Biochemist: The target is the cell division protein BolA from Alteromonadaceae, or possibly one domain of it.

Target sequence: MNLDEIKSLLAEAIEHEELTVEHEDNYYLAITIVSPLFEGLRSVKRQQMVYQPLNAMIADGTIHAVKIKAFTAEEWRMHKKLNF

Our starting antibody Fv: VH: QVQLQQSDAELVKPGASVKISCKASGYTFTNWNMHWAKQKPEQGLEWIGYIYPLIGKTKYNEKFKGKATLTADKSSSTAYMQLNSLTSEDSAVYFCKRGRTKHWGQGTTLTVSS VL: DIQMTQSPASLSVSVGETVTITCRASENIDNKLAWYQQKQGKSPQLLVYAASKLGDGVPSRFSGSGSGTQYSLKINSLQSEDFGSYYCQHYKSYPWTFGGGTRLEIK

Modelled complex:
Amino acid sequence: MNLDEIKSLLAEAIEHEELTVEHEDNYYLAITIVSPLFEGLRSVKRQQMVYQPLNAMIADGTIHAVKIKAFTAEEWRMHKKLNF
Amino acid sequence: QVQLQQSDAELVKPGASVKISCKASGYTFTNWNMHWAKQKPEQGLEWIGYIYPLIGKTKYNEKFKGKATLTADKSSSTAYMQLNSLTSEDSAVYFCKRGRTKHWGQGTTLTVSS
Amino acid sequence: DIQMTQSPASLSVSVGETVTITCRASENIDNKLAWYQQKQGKSPQLLVYAASKLGDGVPSRFSGSGSGTQYSLKINSLQSEDFGSYYCQHYKSYPWTFGGGTRLEIK
Repeated sequence: MNLDEIKSLLAEAIEHEELTVEHEDNYYLAITIVSPLFEGLRSVKRQQMVYQPLNAMIADGTIHAVKIKAFTAEEWRMHKKLNF
Repeated sequence: QVQLQQSDAELVKPGASVKISCKASGYTFTNWNMHWAKQKPEQGLEWIGYIYPLIGKTKYNEKFKGKATLTADKSSSTAYMQLNSLTSEDSAVYFCKRGRTKHWGQGTTLTVSS
Repeated sequence: DIQMTQSPASLSVSVGETVTITCRASENIDNKLAWYQQKQGKSPQLLVYAASKLGDGVPSRFSGSGSGTQYSLKINSLQSEDFGSYYCQHYKSYPWTFGGGTRLEIK
């Protein structure tokens, strides 16, 4: 699994302020993305926007499971304040 | 491969309106905010606002509220800026720009003269 | 609104010289600052973002620095293709604002 390729794919697909792609094993990805596009969108829609560029890699088994944390800038600031 | 193609230069009379287009290609139009900027000689660049094409959300610089109206057509991947009640102060080059990235349209020159 | 004060307004310099352009923000912008180069009749081109990160394909003779309210763009060993106008821009909050620009002319 090439995390840099996945990060580049996402970075070119969706406007963002922050993007982190990490793995826990060969098939599990943890994605954190901060984007102005997420304001006014429910979590399900945010998840779909991030998941969609990855569809081909999920379908062919390169990516087995994805955990997506999708924040606005304000939500991220609050998240860091409470969890860092 | 990302391209932002703006409409041609315009020469218009005071009091008229104009609609400048910015056609996007090479990326998913609804996944990026589209920003607009104004540039006059000697006065530099001013940010006008943005539109989020997926949902039509806009944000304007207060200076341009009532002057500029931003819209987007998802089916044609085209953003628009309408400028109303034109005066000589509106003569400038106008740019569209995809989000915070390096991608700018080529610019549209607007000349307002009697 | 955050005001960006850019200096100098113009410079006349020779190829091979080192140039420094500065921007002062009216309040802390947390390194959310970009530098652009603009040639006559062209759109702005990104040089630096996040105060100090070079854009893709930008020559290493360009560098950005600063923090808080004070920022600089440095051009080492100026080349003939570097003449044109330069602008800083903050993206900390809306509205985004630009510096007044620096016109760089080759002597």

Where is the site?

Structural biologist: It spans the target's acidic stretch from Glu12 to Glu17 and nearby helix and loop residues, including Leu37, Glu39, Leu41, Met49 and Gln52. The structures and effects on binding are all computational predictions, not measurements. Antibody numbering runs sequentially along each chain.

Biochemist: Does the first step, VH Y52I in CDR-H2, raise binding?

Structural biologist: No, predicted binding is flat, so the starting design remains the current lead. Ile52 keeps the tyrosine's packing against target Leu37 but loses its hydrogen bond to that backbone. That bond may be dispensable, or offset by new contacts from VH Lys57 to target Glu39 and VL Lys32 to target Glu18.

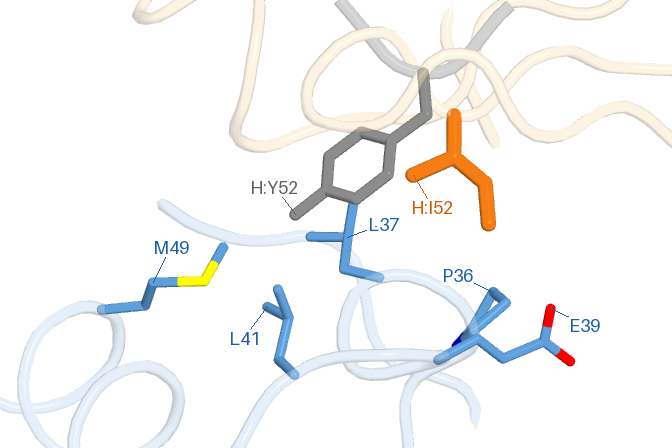
VH Y52I near target Leu37, Glu39 and Leu41, with the old side chain gray, the new one orange and target residues blue. These views use one predicted model apiece and draw its polar contacts as dashes; the text counts only contacts that most of the models share.

Biochemist: Consider VH G99A, in CDR-H3. Does it raise, lower or preserve binding?

Structural biologist: It raises predicted binding and is carried forward. Glycine only grazes target Glu15, whereas alanine's methyl rests against it and may also steady the loop. VH Arg100 gains packing and a salt bridge with Glu15, while VH Lys57 loses its bridge to target Glu39.

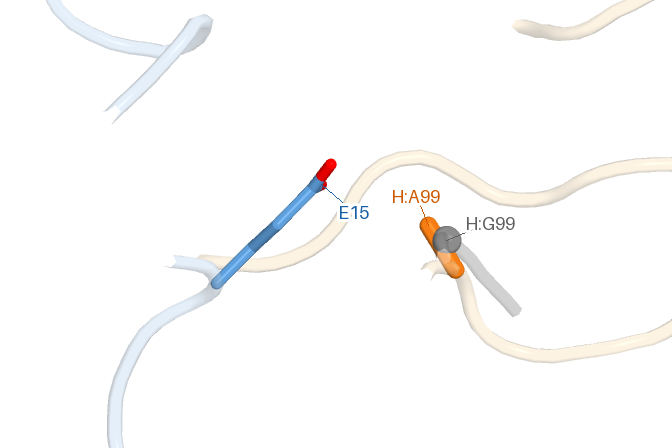
VH G99A beside target Glu15.

Biochemist: Would VH N31F, in CDR-H1, loosen the grip?

Structural biologist: No, the modelled grip tightens, and this becomes the current lead. Asparagine's hydrogen bond to the target's Ala13 backbone goes, as do VH Arg100's contacts with Glu15. But Phe31 keeps the Ile14 contact and the backbone bond to Glu15, and reaches Met49 and Gln52. A ring probably covers this largely nonpolar patch better than a small amide.

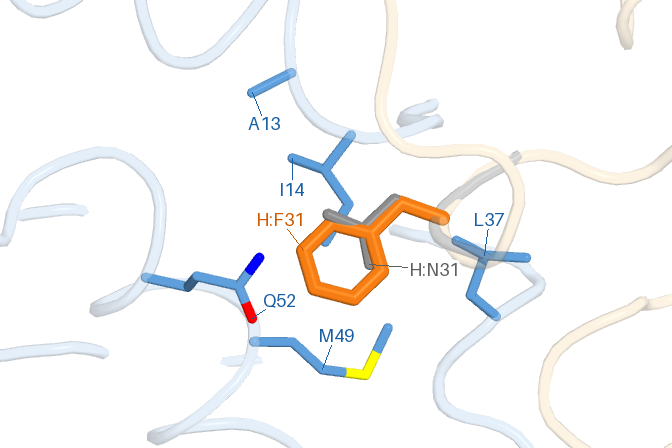
VH N31F among target Ile14, Met49 and Gln52.

Biochemist: Would VH F31W beat the current lead?

Structural biologist: Probably not; it is predicted to fall far short. No reliable pose emerges, so I can only infer that the larger indole fits poorly where phenylalanine meets target Ile14, Met49 and Gln52.

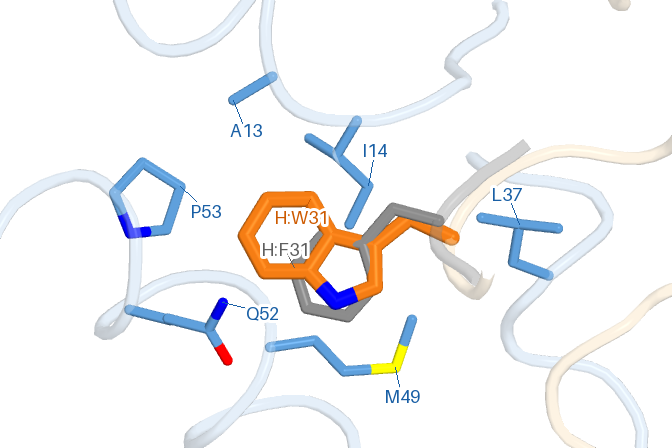
VH F31W overlaid on the earlier pose, near target Ile14, Met49 and Gln52.

Biochemist: Is VH R98A, in CDR-H3, a gain or a loss?

Structural biologist: A large predicted loss, with no dependable placement. Arg98 forms a salt bridge with target Glu12 in the starting design but only brushes it in the current lead, so contacts hardly explain this. Perhaps it supports the loop or supplies useful charge near an acidic surface.

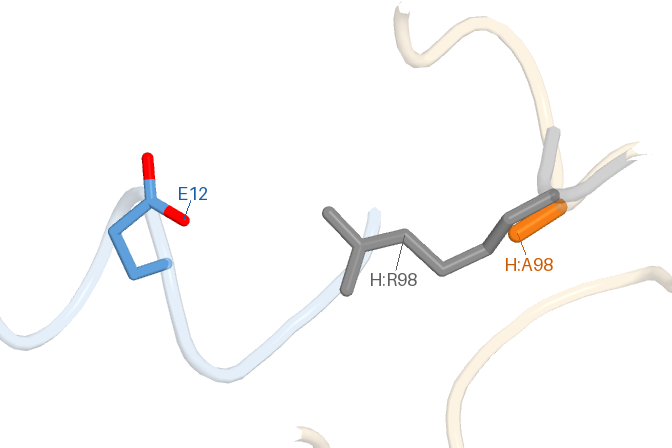
VH R98A overlaid on the earlier pose, near target Glu12.

Biochemist: Do VH F31H and R100V together raise binding?

Structural biologist: No, predicted binding drops sharply, and the pose is uncertain. Histidine puts a more polar ring at the target's Ile14 and Met49 patch, while valine removes a positive charge lying loosely by His16 and Glu17. Either could be responsible.

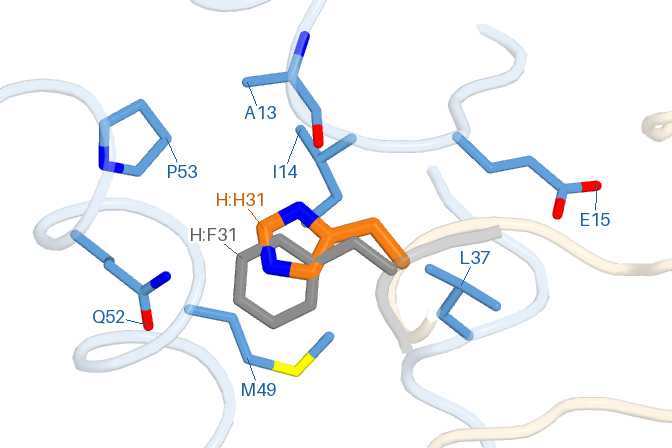
VH F31H overlaid on the earlier pose, near target Ile14, Glu15 and Met49.

Biochemist: Consider VH T28Y in CDR-H1, with R98N and R100K. Which way does binding move?

Structural biologist: Far down, by prediction, without a trustworthy pose. The original residues make only glancing target contacts: Thr28 with Ala13 and Gln52, Arg98 with Glu12, and Arg100 with His16 and Glu17. Losing Arg98 is a suspect, given the alanine result, but tyrosine's bulk or the lysine could also matter.

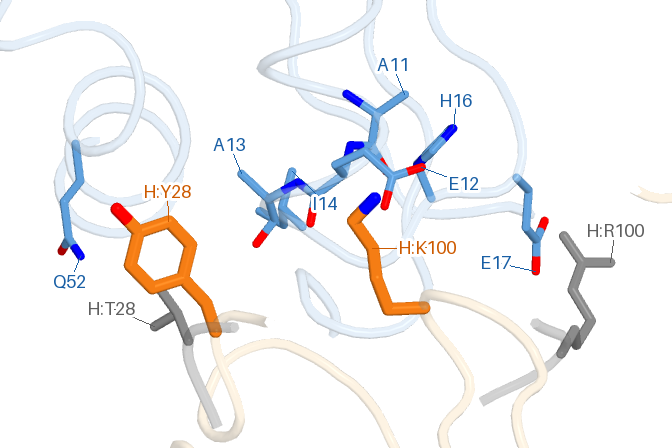
VH T28Y and R100K overlaid on the earlier pose, near target Ala13, Glu17 and Gln52.

Biochemist: With VH N33R in CDR-H1 and VL G55A in CDR-L2, would the grip loosen?

Structural biologist: No, it is predicted to tighten, and both replacements join the current lead. Arg33 keeps asparagine's backbone hydrogen bond and packing with target Glu15, adds a salt bridge to it, and extends to Pro36 and Leu37. VH Arg100 also settles against Glu15 again. VL position 55 has no lasting target contact either way, so arginine's charge and reach are the likelier cause, though this step cannot separate the replacements.

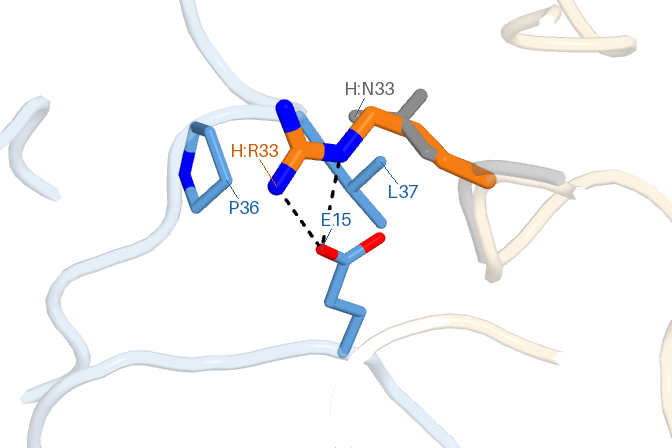
VH N33R with target Glu15, Pro36 and Leu37.

Biochemist: Would VH F31I outdo that design?

Structural biologist: Probably not; it is computed to be far weaker and has no convincing pose. Hydrophobicity alone seems insufficient. A short, branched side chain may fail to span target Ile14, Met49 and Gln52 as the flat ring does.

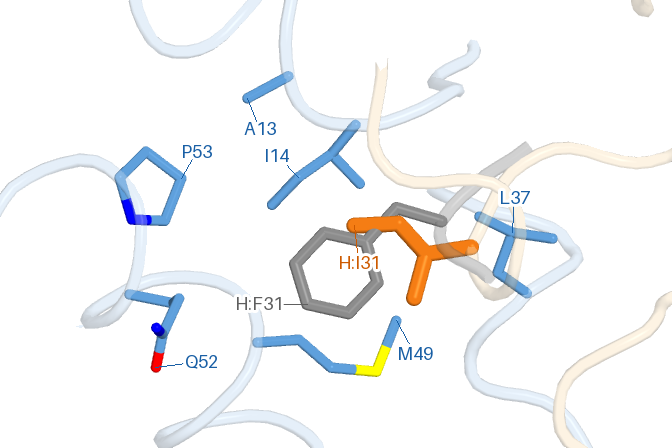
VH F31I near target Ile14, Met49 and Gln52.

Biochemist: Is VH F31M with R98H a gain or a loss?

Structural biologist: A large loss in predicted binding. Met31 retains the backbone bond to target Glu15 and the Met49 contact, but gives up Ile14 and Gln52. His98 lacks even arginine's light touch on Glu12. Both replacements may contribute.

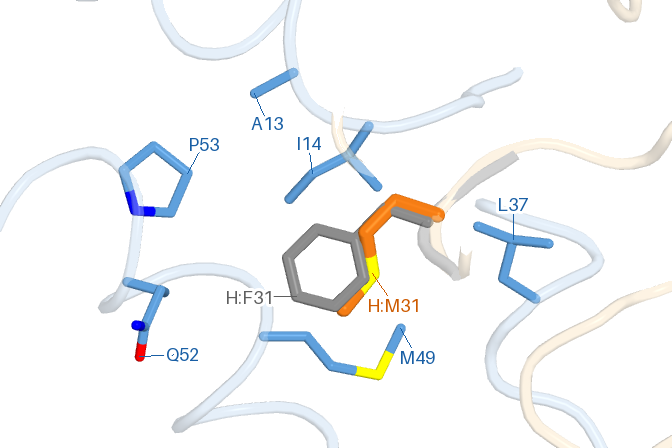
VH F31M, from the variant with R98H, near target Ile14, Met49 and Gln52.

Biochemist: Does VH F31M with R98Y raise binding?

Structural biologist: No, it lowers predicted binding, though less severely. Met31 makes the same reduced contacts, Tyr98 has no stable target contact, and VH Arg100 comes away from target Glu15 and Glu17. Tyrosine seems better tolerated than histidine here, for reasons the contacts don't reveal.

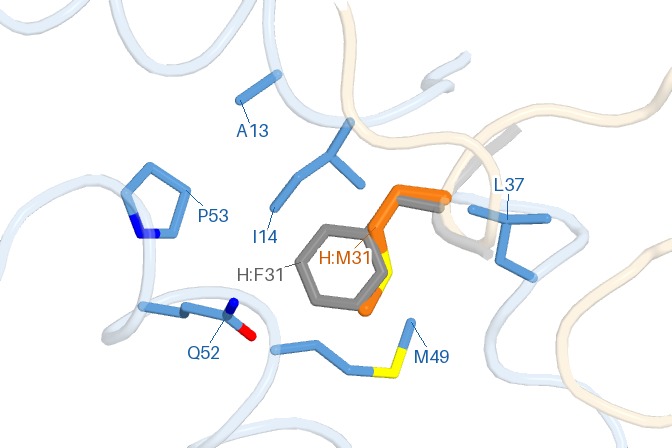
VH F31M, from the variant with R98Y, near target Ile14, Met49 and Gln52.

Biochemist: Consider VH L54F in CDR-H2, with R98S. Is binding raised, lowered or preserved?

Structural biologist: Greatly lowered in the prediction, with no credible placement. Leu54 lies against target Met49, where a ring might crowd. But serine also removes Arg98, which may suffice to explain the drop.

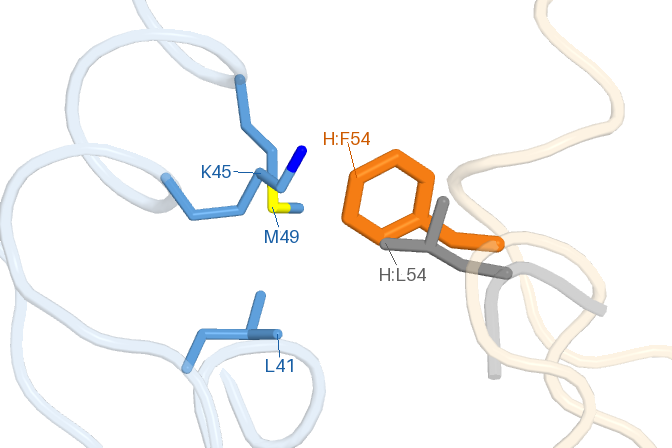
VH L54F near target Leu41, Lys45 and Met49.

Biochemist: Would VH Y52V with A99R cost any grip?

Structural biologist: No, the expected grip tightens, and both are kept. Val52 gives up tyrosine's hydrogen bond and only skims target Leu37. Where alanine simply rested on target Glu15, Arg99 forms salt bridges with Glu15 and Glu17, plausibly driving the gain, although it is not tried alone. VH Arg100 stops leaning on those glutamates, while VH Phe31 adds contact with target Ala13 and VH Leu54 with Leu41.

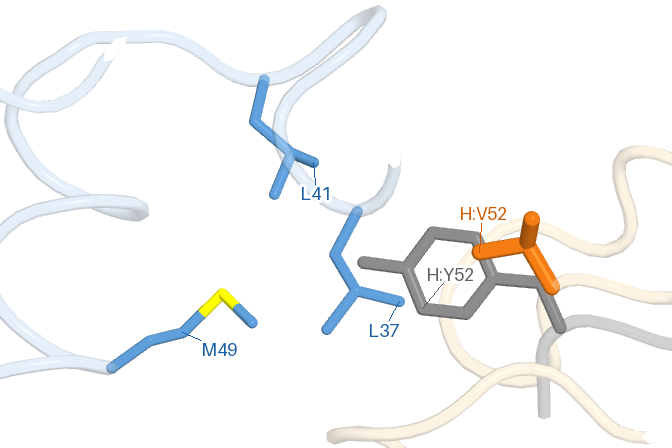
VH Y52V near target Leu37, Leu41 and Met49.

Biochemist: Would VH T58A, in CDR-H2, beat the current lead?

Structural biologist: Probably not; they are about even in the prediction, so the lead stands. Neither side chain holds a contact with the target. VH Lys57's salt bridge to target Glu39, present again in the lead, disappears at little apparent cost.

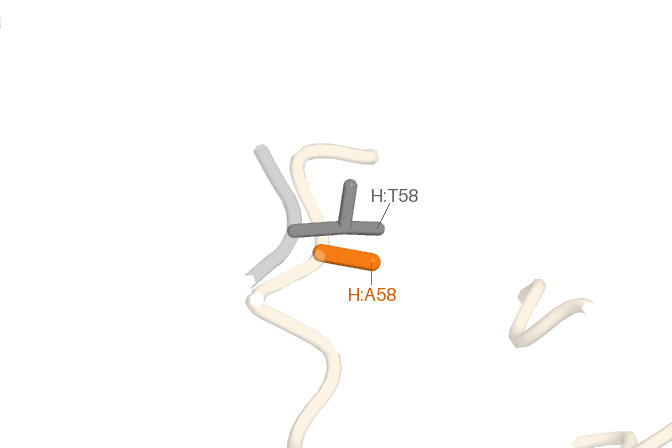
VH T58A, with no target residue close enough to be drawn.

Biochemist: Is the CDR-H2 combination VH L54I, I55N and T58A a gain or a loss?

Structural biologist: A predicted gain, and all three are kept. Ile54 retains leucine's contact with target Leu41 but releases Lys45 and Met49. Ile55 only grazed Glu39 and Leu41, whereas Asn55 hydrogen-bonds to the Glu39 backbone, a natural role for an amide. VH Thr28 also gains a hydrogen bond to target Gln52. Ala58 stays clear of the target and is neutral alone, so the benefit probably involves position 54, 55 or both.

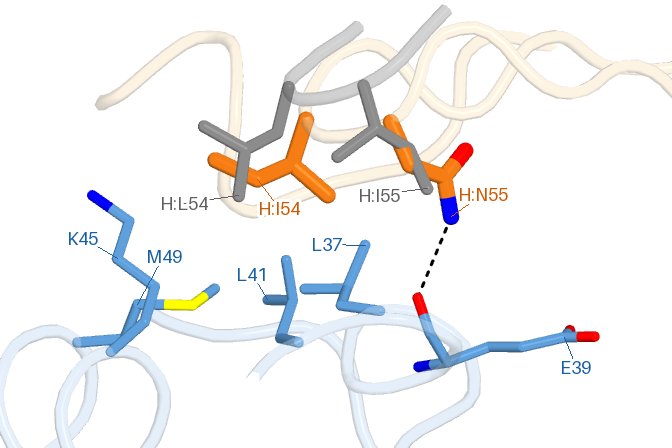
VH L54I and I55N near target Glu39, Leu41, Lys45 and Met49.

Biochemist: Which design comes out best overall?

Structural biologist: That one, with a confidently modelled interface and far better predicted binding than the start. It carries VH N31F, N33R, Y52V, L54I, I55N, T58A and G99R, plus VL G55A.

Its sequences: VH: QVQLQQSDAELVKPGASVKISCKASGYTFTFWRMHWAKQKPEQGLEWIGYIVPINGKAKYNEKFKGKATLTADKSSSTAYMQLNSLTSEDSAVYFCKRRRTKHWGQGTTLTVSS VL: DIQMTQSPASLSVSVGETVTITCRASENIDNKLAWYQQKQGKSPQLLVYAASKLADGVPSRFSGSGSGTQYSLKINSLQSEDFGSYYCQHYKSYPWTFGGGTRLEIK

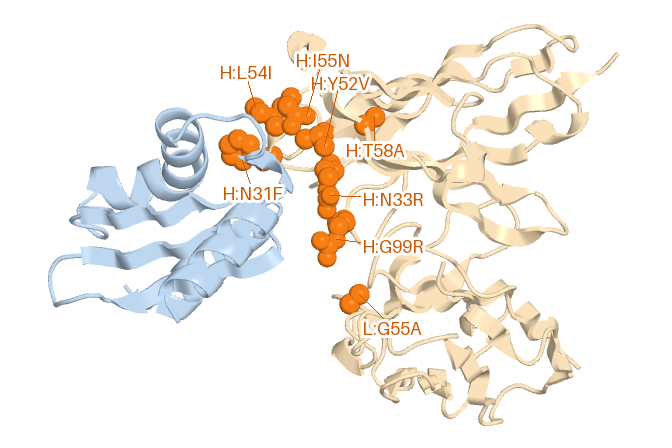
The whole final complex, with the target pale blue, the binder pale orange and side chains that differ from the start as orange spheres.

Biochemist: So what does this target want from a binder?

Structural biologist: The predictions favor nonpolar cover beside positive charge, all supplied by VH. Phe31 covers target Ala13, Ile14, Met49, Gln52 and Pro53 and bonds backbone to backbone with Glu15, while the unchanged Trp32 lies along Glu12 to Glu15. Arginines at VH 33 and 99 pair with target Glu15 and Glu17. At the edges, the favored design has an aliphatic residue at VH 54 for target Leu41, and polar Asn55 and Thr28 for the Glu39 backbone and Gln52. VH 52 and 58 appear tolerant.

The predictions argue against tryptophan or isoleucine at VH 31, and less cleanly against histidine or methionine, which are only tried alongside other replacements. They also favor keeping VH Arg98: despite its slight contact, every variant without it is predicted to bind less well.